Student: The target is a DUF86 domain-containing protein from Enterobacterales.

Target sequence: MSKTEVKVLVDNILSSARKCEIYMEGLEQIDFNCDVKTQDSVLMNLIVIGEQATKVMAYHPDFVEANKQIPWAQIRGLRNRVAHGYFDVDLGTIWNTVKDDLPSLITMLENPNYPQLDQEQPEPK

Starting minibinder: MSAKERLLEVGRRLVDEDDPERRKEIAAELKELAEEVKNDPNVDPRTREFARRLLYALAAYVLAAEDPPNEEDVEEYIEVMRKQVEEEAAQ

This is the structural model for those sequences.
């Protein structure tokens, strides 16, 4: 299988991040803590986000360099936290990730700096 | 065989396998089994949680193994699953 285009990886991150926001819409933290089905859906999408971001870092270093405002290492760390099963001891971190971190990630990735495509309009912050 | 023993048997096969194509086949088997176990209310809660934890590490492994694979991450997630299997077997 050939390298995946960076736009596809970015679109996958966006799709999964938006799903996390939809799944938690209207919930309080106590609701999330008692809803294993929602927890599972969010955690699986966080794994997708982290793995797609890891592939961006591995295969598209020019995109990473053009988008240093995106916390690539932090996103990779999130994947590791979920995959290693730390979510059981830190549901608060998962909650905070979706509520505090994903909205800005979505904003940054909706109009990122594409090294070959960014000449048409200013990149949002 | 109990749900726990079934998960341990397939999990051991996955983590002991060195051939990437055979790992892919075993991973698909483990995914189906762990999904079945996780969602089965007749299985004890501890075993259902074991299935759930396996599924998260398995998902990370599958994504890391997609072409082109991140071999360092693949081996990391295999080791995560090995530890999960070893810990549960020791119960």
């Amino acid at each position: 299988m050939s390298k995946t285009e960076v736009k596809v990886l970015v679109d996958n991150i966006l799709s999964s991040a938006r799903k996390c926001e939809i799944y938690m819409e209207g919930l309080e933290q106590i609701d999330f803590n008692c809803d294993v089905k929602t927890q599972d859906s969010v955690l699986m999408n966080l794994i997708v986000i982290g793995e797609q971001a890891t592939k961006v870092m591995a295969y598209h270093p020019d995109f990473v360099e053009a988008n240093k405002q995106i916390p690539w290492a932090q996103i990779r760390g999130l994947r590791n936290r979920v995959a290693h099963g730390y979510f059981d001891v830190d549901l608060g971190t998962i909650w905070n990730t979706v509520k505090d971190d994903l909205p800005s990630l979505i904003t940054m990735l909706e109009n990122p700096n594409y090294p070959q495509l960014d000449q048409e309009q200013p990149e949002p912050k | 065989m109990s749900a726990k023993e079934r998960l341990l048997e397939v999990g051991r096969r996955l983590v002991d396998e060195d051939d990437p194509e055979r790992r892919k086949e075993i991973a698909a088997e483990l995914k189906e089994l762990a999904e079945e176990v996780k969602n089965d209310p007749n299985v004890d809660p501890r075993t259902r949680e074991f299935a759930r934890r396996l599924l998260y590490a398995l998902a990370a492994y599958v994504l890391a193994a997609e072409d082109p694979p991140n071999e360092e991450d693949v081996e990391e997630y295999i080791e995560v699953m090995r530890k999960q299997v070893e810990e549960e077997a020791a119960q």

Tutor: All structures and binding effects here come from computation, not measurement.

Student: The binder's Y77F mutant and the starting design are predicted to bind about equally. True or false?

Tutor: False; the mutant is predicted to bind better. Y77, on helix 4, hydrogen-bonds to target R79 and N80. Phenylalanine gives up those bonds but still rests against target R79 and A83, suggesting that the ring matters more than the hydroxyl. This mutant becomes the template, the best design so far, on which further changes are made.

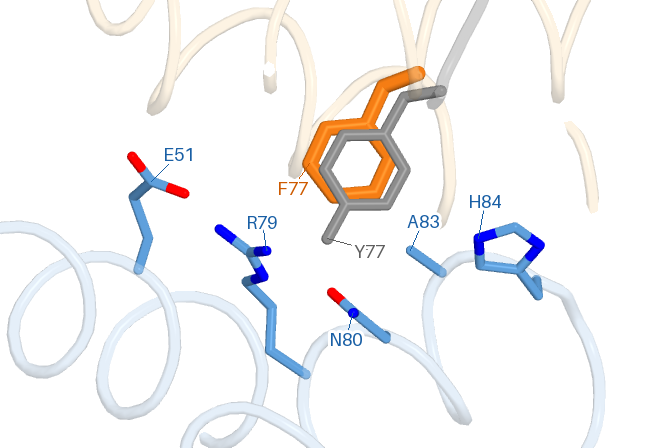
Y77F near target R79, N80 and A83, with the old side chain gray, the new one orange and target residues blue. Throughout, dashed lines are the polar contacts of just the one model drawn; the discussion ignores those that don't recur across predictions.

Student: How does A64G/E76N fare against the template?

Tutor: Far worse in the prediction, with no reliable binding position. In the template, A64 on helix 3 grazes target E51, and E76 hydrogen-bonds to target H84. Glycine may loosen the helix and asparagine may fall short of the histidine, but their effects can't be separated.

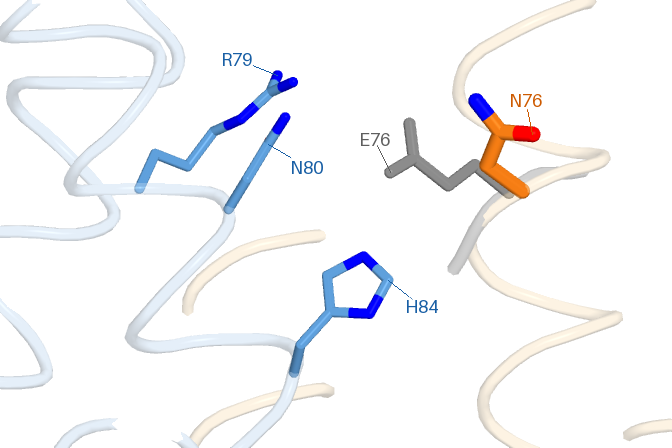
E76N near target R79, N80 and H84, with the mutant laid onto the template's pose.

Student: If I introduce Y56M, what happens to binding?

Tutor: Predicted binding drops sharply. Y56, on helix 3, hydrogen-bonds to target D40 and lies against target L43, M44, I47, V82 and F87. Methionine loses the bond and the last three of those neighbors. This largely nonpolar patch seems to need a broad ring.

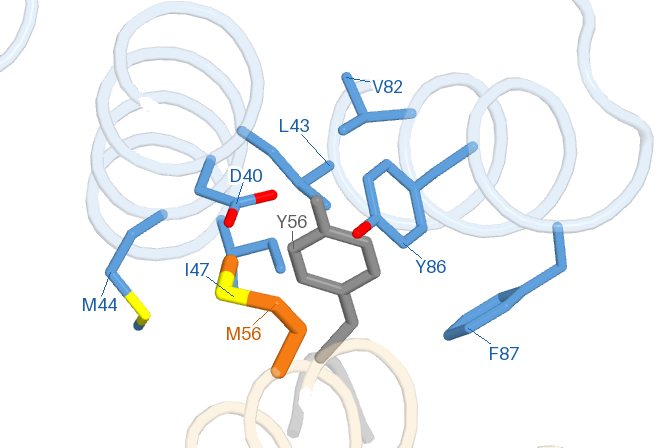
Y56M among target D40, L43, M44, I47, V82 and F87.

Student: E76D should bind about as well as the template. True or false?

Tutor: False; it is predicted to bind far worse. Aspartate keeps the hydrogen bond to target H84, so the local contact doesn't explain it. Binder Y56 loses touch with target I47 and F87, perhaps because the shorter side chain alters how the binder sits.

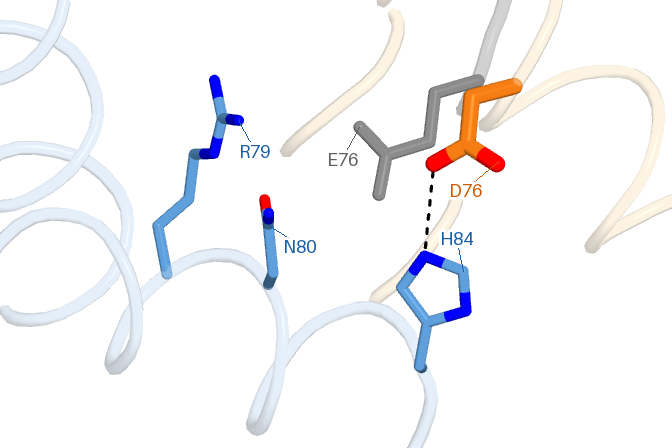
E76D beside target R79, N80 and H84.

Student: How does L55F compare?

Tutor: It is computed to be far worse. L55, on helix 3, only brushes target M44, and phenylalanine finds no lasting contact. The binder shifts, and its Y56 loses the hydrogen bond to target D40. The ring may disturb the binder's own packing.

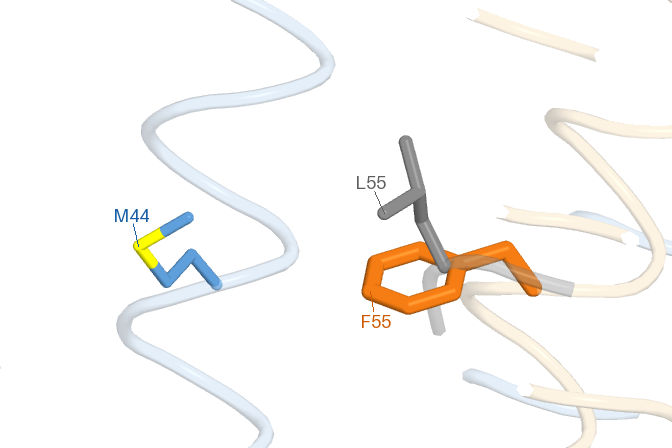
L55F near target M44.

Student: What would K38E/E66Y do to binding?

Tutor: Predicted binding falls steeply, and the complex becomes uncertain. K38, on helix 2, forms a salt bridge with target D40, while E66 only skims target K55. Glutamate at 38 would set acid against acid, a plausible cause, though E66Y may contribute too.

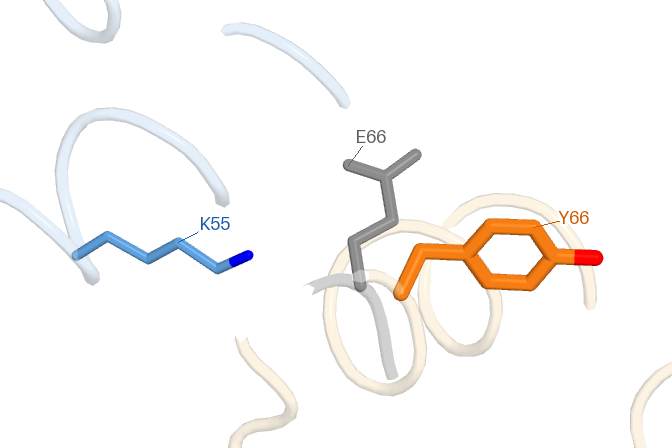
E66Y near target K55, with the mutant laid onto the template's pose.

Student: Y56F/F77Y is expected to match the template. True or false?

Tutor: False; it is expected to bind worse. F56 keeps most of the nonpolar contacts but loses target V82 and the hydrogen bond to target D40. Y77 regains its bonds to target R79 and N80. Since tyrosine at 77 is already the less favored option, we can't tell what Y56F alone costs.

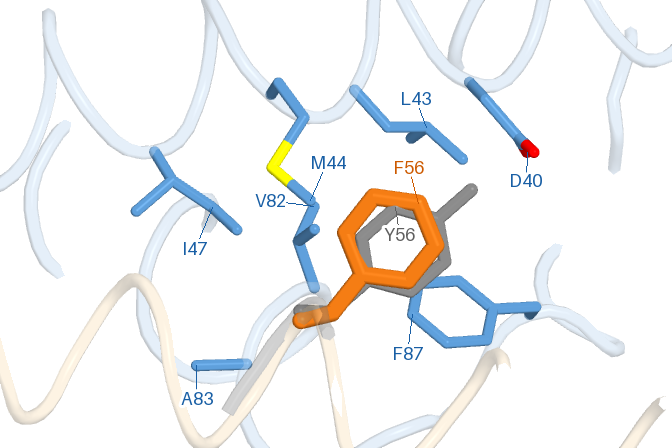
Y56F among target D40, L43, M44, I47, V82 and F87.

Student: How does N70D fare?

Tutor: Worse, by prediction. N70, in the loop before helix 4, lightly touches target E51, T54 and Y59. Aspartate instead just reaches target R76, and binder L63 loses target I47. A new negative charge may be unwelcome so near target E51.

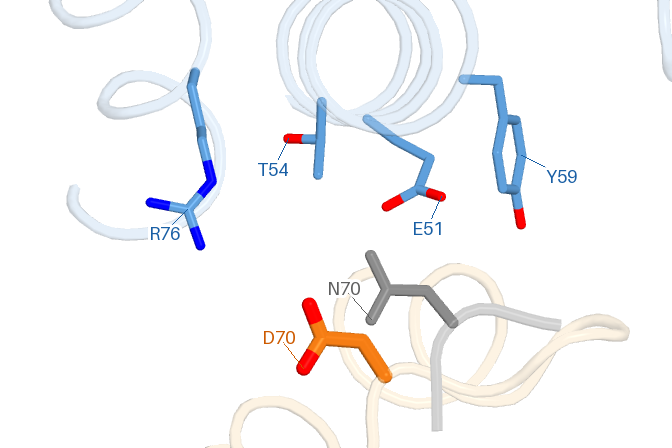
N70D with target E51, T54, Y59 and R76.

Student: Suppose I introduce R52Q/L63Y. What happens?

Tutor: Modelled binding decreases greatly. Both sit on helix 3. R52 makes a salt bridge with target D40 and a hydrogen bond to target Q39, and glutamine keeps neither. L63 nestles against target I47, V48 and E51, and tyrosine loses I47. Either loss could be responsible.

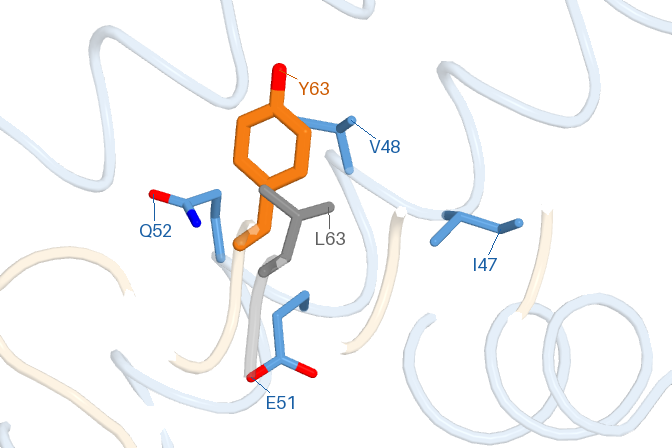
L63Y beside target I47, V48 and E51.

Student: V80Q and the template should bind about equally. True or false?

Tutor: False; the mutant is predicted to be far worse, with no dependable pose. V80, on helix 4, leans on target H84. A longer, polar side chain probably suits that close contact poorly.

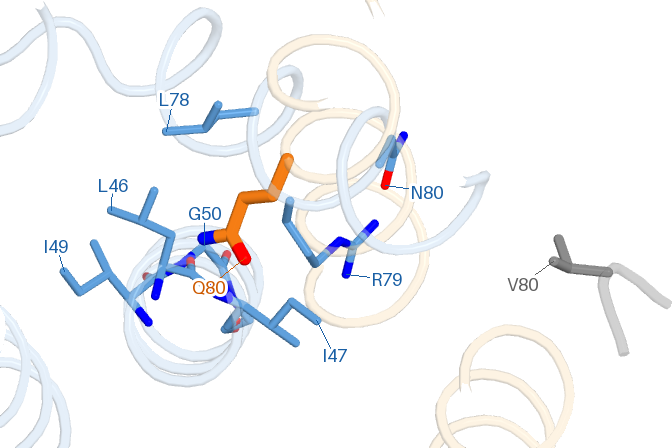
V80Q laid onto the template's pose, with target residues including I47, E51, R79 and N80.

Student: Briefly, how does L63K compare with the template?

Tutor: Far worse in the prediction. Lysine still touches target E51 but forms no salt bridge, and it gives up leucine's contacts with target I47 and V48 and the backbone hydrogen bond to target K55. Despite the nearby acid, this spot seems to prefer a nonpolar side chain.

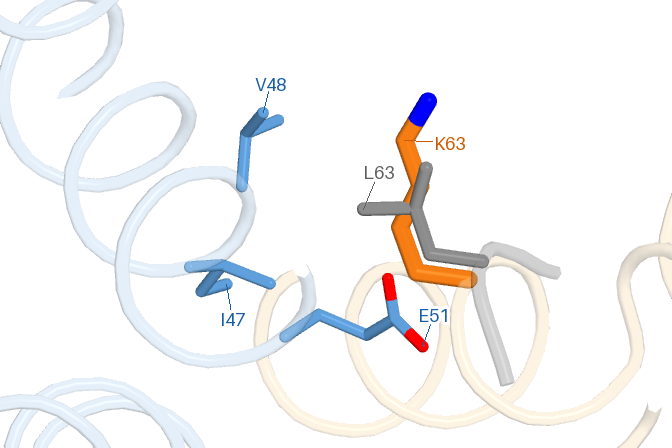
L63K beside target I47, V48 and E51.

Student: If I make A60L, what happens to binding?

Tutor: It is predicted to decrease substantially. A60, on helix 3, is in slight contact with target I47 and A83. Leucine presses against both and against target R79, but binder Y56 loses target V82, and binder D73 loses its salt bridge with target R76. The added bulk may wedge the surfaces apart.

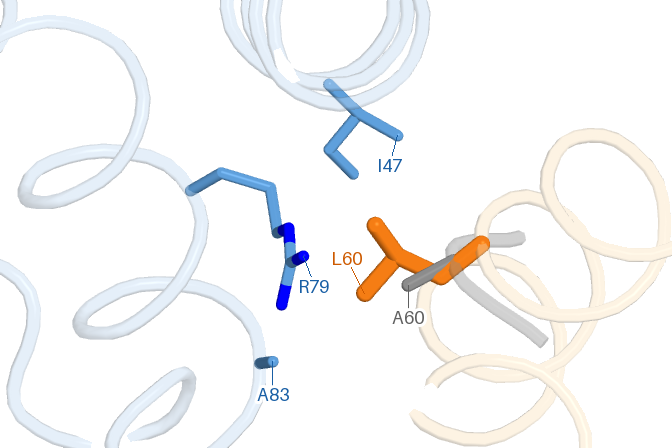
A60L facing target I47, R79 and A83.

Student: F77W is expected to bind about like the template. True or false?

Tutor: False; expected binding is far worse, and the binder can't be placed with confidence. Phenylalanine fits against target R79 and A83, where tryptophan's double ring may be too large.

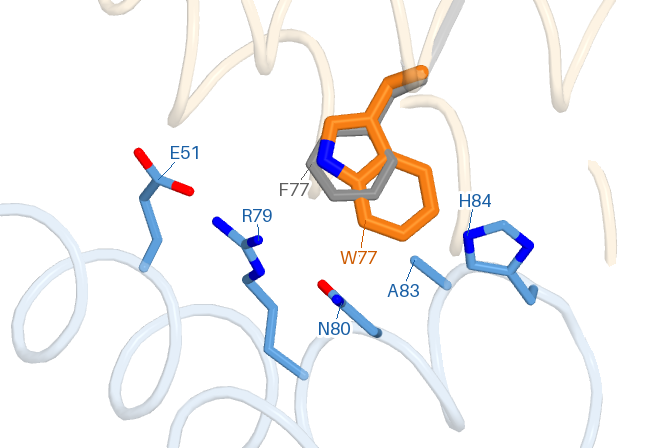
F77W near target R79, N80 and A83, with the mutant laid onto the template's pose.

Student: How does E49R fare?

Tutor: Better, according to the prediction. E49, on helix 3, puts a negative charge near target D88. Arginine touches D88 instead, and binder R53 now does too. Relieving the repulsion is the likely benefit. E49R joins Y77F in the template.

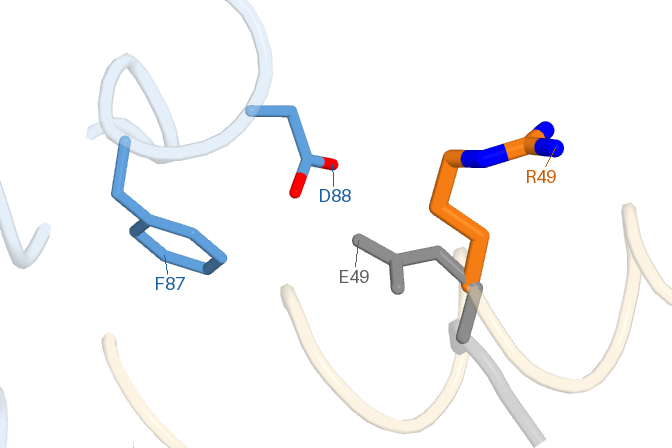
E49R near target F87 and D88.

Student: What would A57Q do to binding?

Tutor: Predicted binding decreases sharply, and no trustworthy pose emerges. A57, on helix 3, just meets target A83. There is probably too little room there for glutamine.

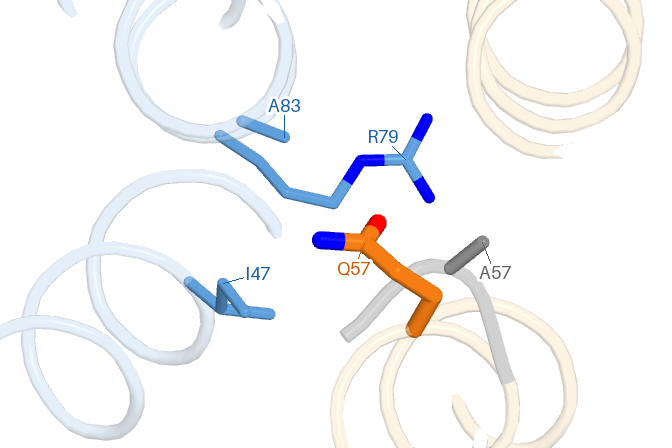
A57Q with target I47, R79 and A83.

Student: R52M and the template are predicted to bind about equally. True or false?

Tutor: False; the mutant is predicted to bind far worse, and its placement is uncertain. Methionine is long like arginine, but can't supply the salt bridge to target D40 or replace the hydrogen bond to target Q39. As R52Q/L63Y hints, the charged tip seems important.

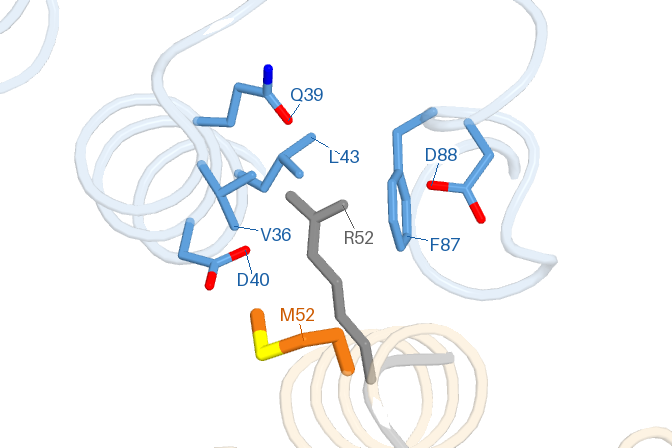
R52M near target Q39, D40 and F87, with the mutant laid onto the template's pose.

Student: How does A57V fare?

Tutor: Far worse, as computed. Like alanine, valine only grazes target A83, yet binder R52 loses its bond to target Q39, and both it and binder Y56 lose target F87. Together with A57Q, this suggests that even modest extra bulk upsets the fit.

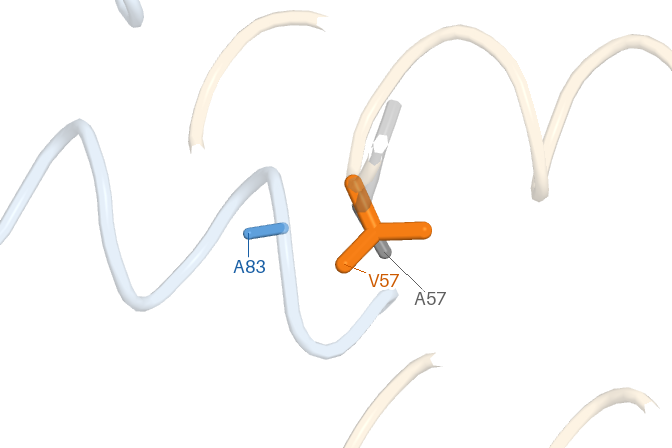
A57V beside target A83.

Student: What if I introduce L63K now that the template has R49?

Tutor: Predicted binding again falls a long way. Lysine keeps target E51 and gains a backbone hydrogen bond to target K55, but loses target V48, while binder E66 loses its salt bridge with K55. Giving up nonpolar contact is the common thread.

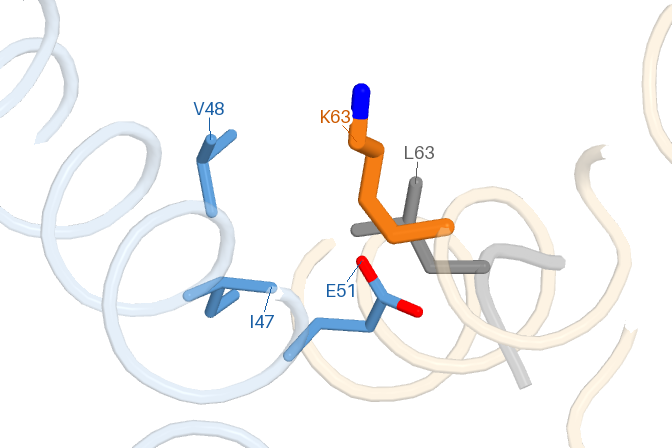
L63K with target I47, V48 and E51.

Student: P69G/N70Q should bind about as well as the template. True or false?

Tutor: False; it is predicted to bind better, and both changes are kept. In the loop, P69 has no stable target contact and N70 only brushes target T54. Now G69 lightly meets target Y59, and Q70 hydrogen-bonds to target E51 and R79. Glutamine's reach and glycine's flexibility may work together, but neither can be credited alone.

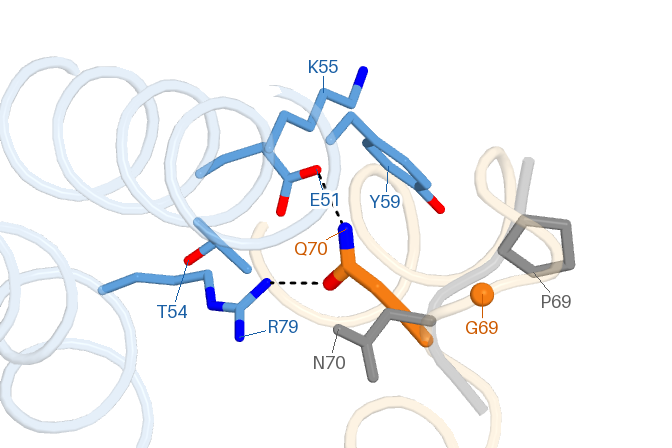
P69G/N70Q near target E51, T54, K55, Y59 and R79.

Student: Which design is best overall?

Tutor: E49R/P69G/N70Q/Y77F. It is predicted to bind far better than the starting design, with a confidently modelled interface.

Final sequence: MSAKERLLEVGRRLVDEDDPERRKEIAAELKELAEEVKNDPNVDPRTRRFARRLLYALAAYVLAAEDPGQEEDVEEFIEVMRKQVEEEAAQ

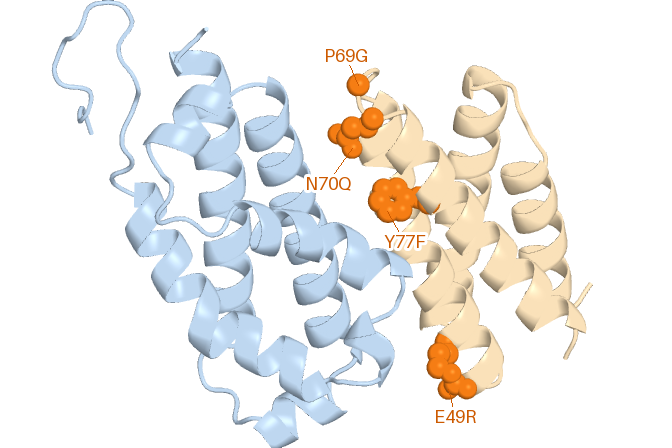
The final complex, with the target pale blue, the binder pale orange and side chains that differ from the start as orange spheres.

Student: So what does this target want from a binder?

Tutor: The predictions favor an interface carried by helices 3 and 4. At its center, binder Y56 covers target L43, M44, I47 and V82 and hydrogen-bonds to target D40. Binder F77 lies against target R79, N80 and A83, and does better than tyrosine or tryptophan. Leucine is favored at binder position 63, valine at 80 and glutamate at 76, the last two meeting target H84.

The target's acids favor positive partners: binder K38 and R52 for D40, and binder R53 for D88. Arginine also beats glutamate at binder position 49, although it has no clear contact in the final model. In the loop, the predictions favor glycine at 69 together with glutamine at 70, which links target E51 and R79.

They disfavor enlarging the binder's alanines at 57 and 60, a ring at 55, lysine at 63, removing the positive charge at 52, and acidic side chains at 49 or 70, near the target's own acids.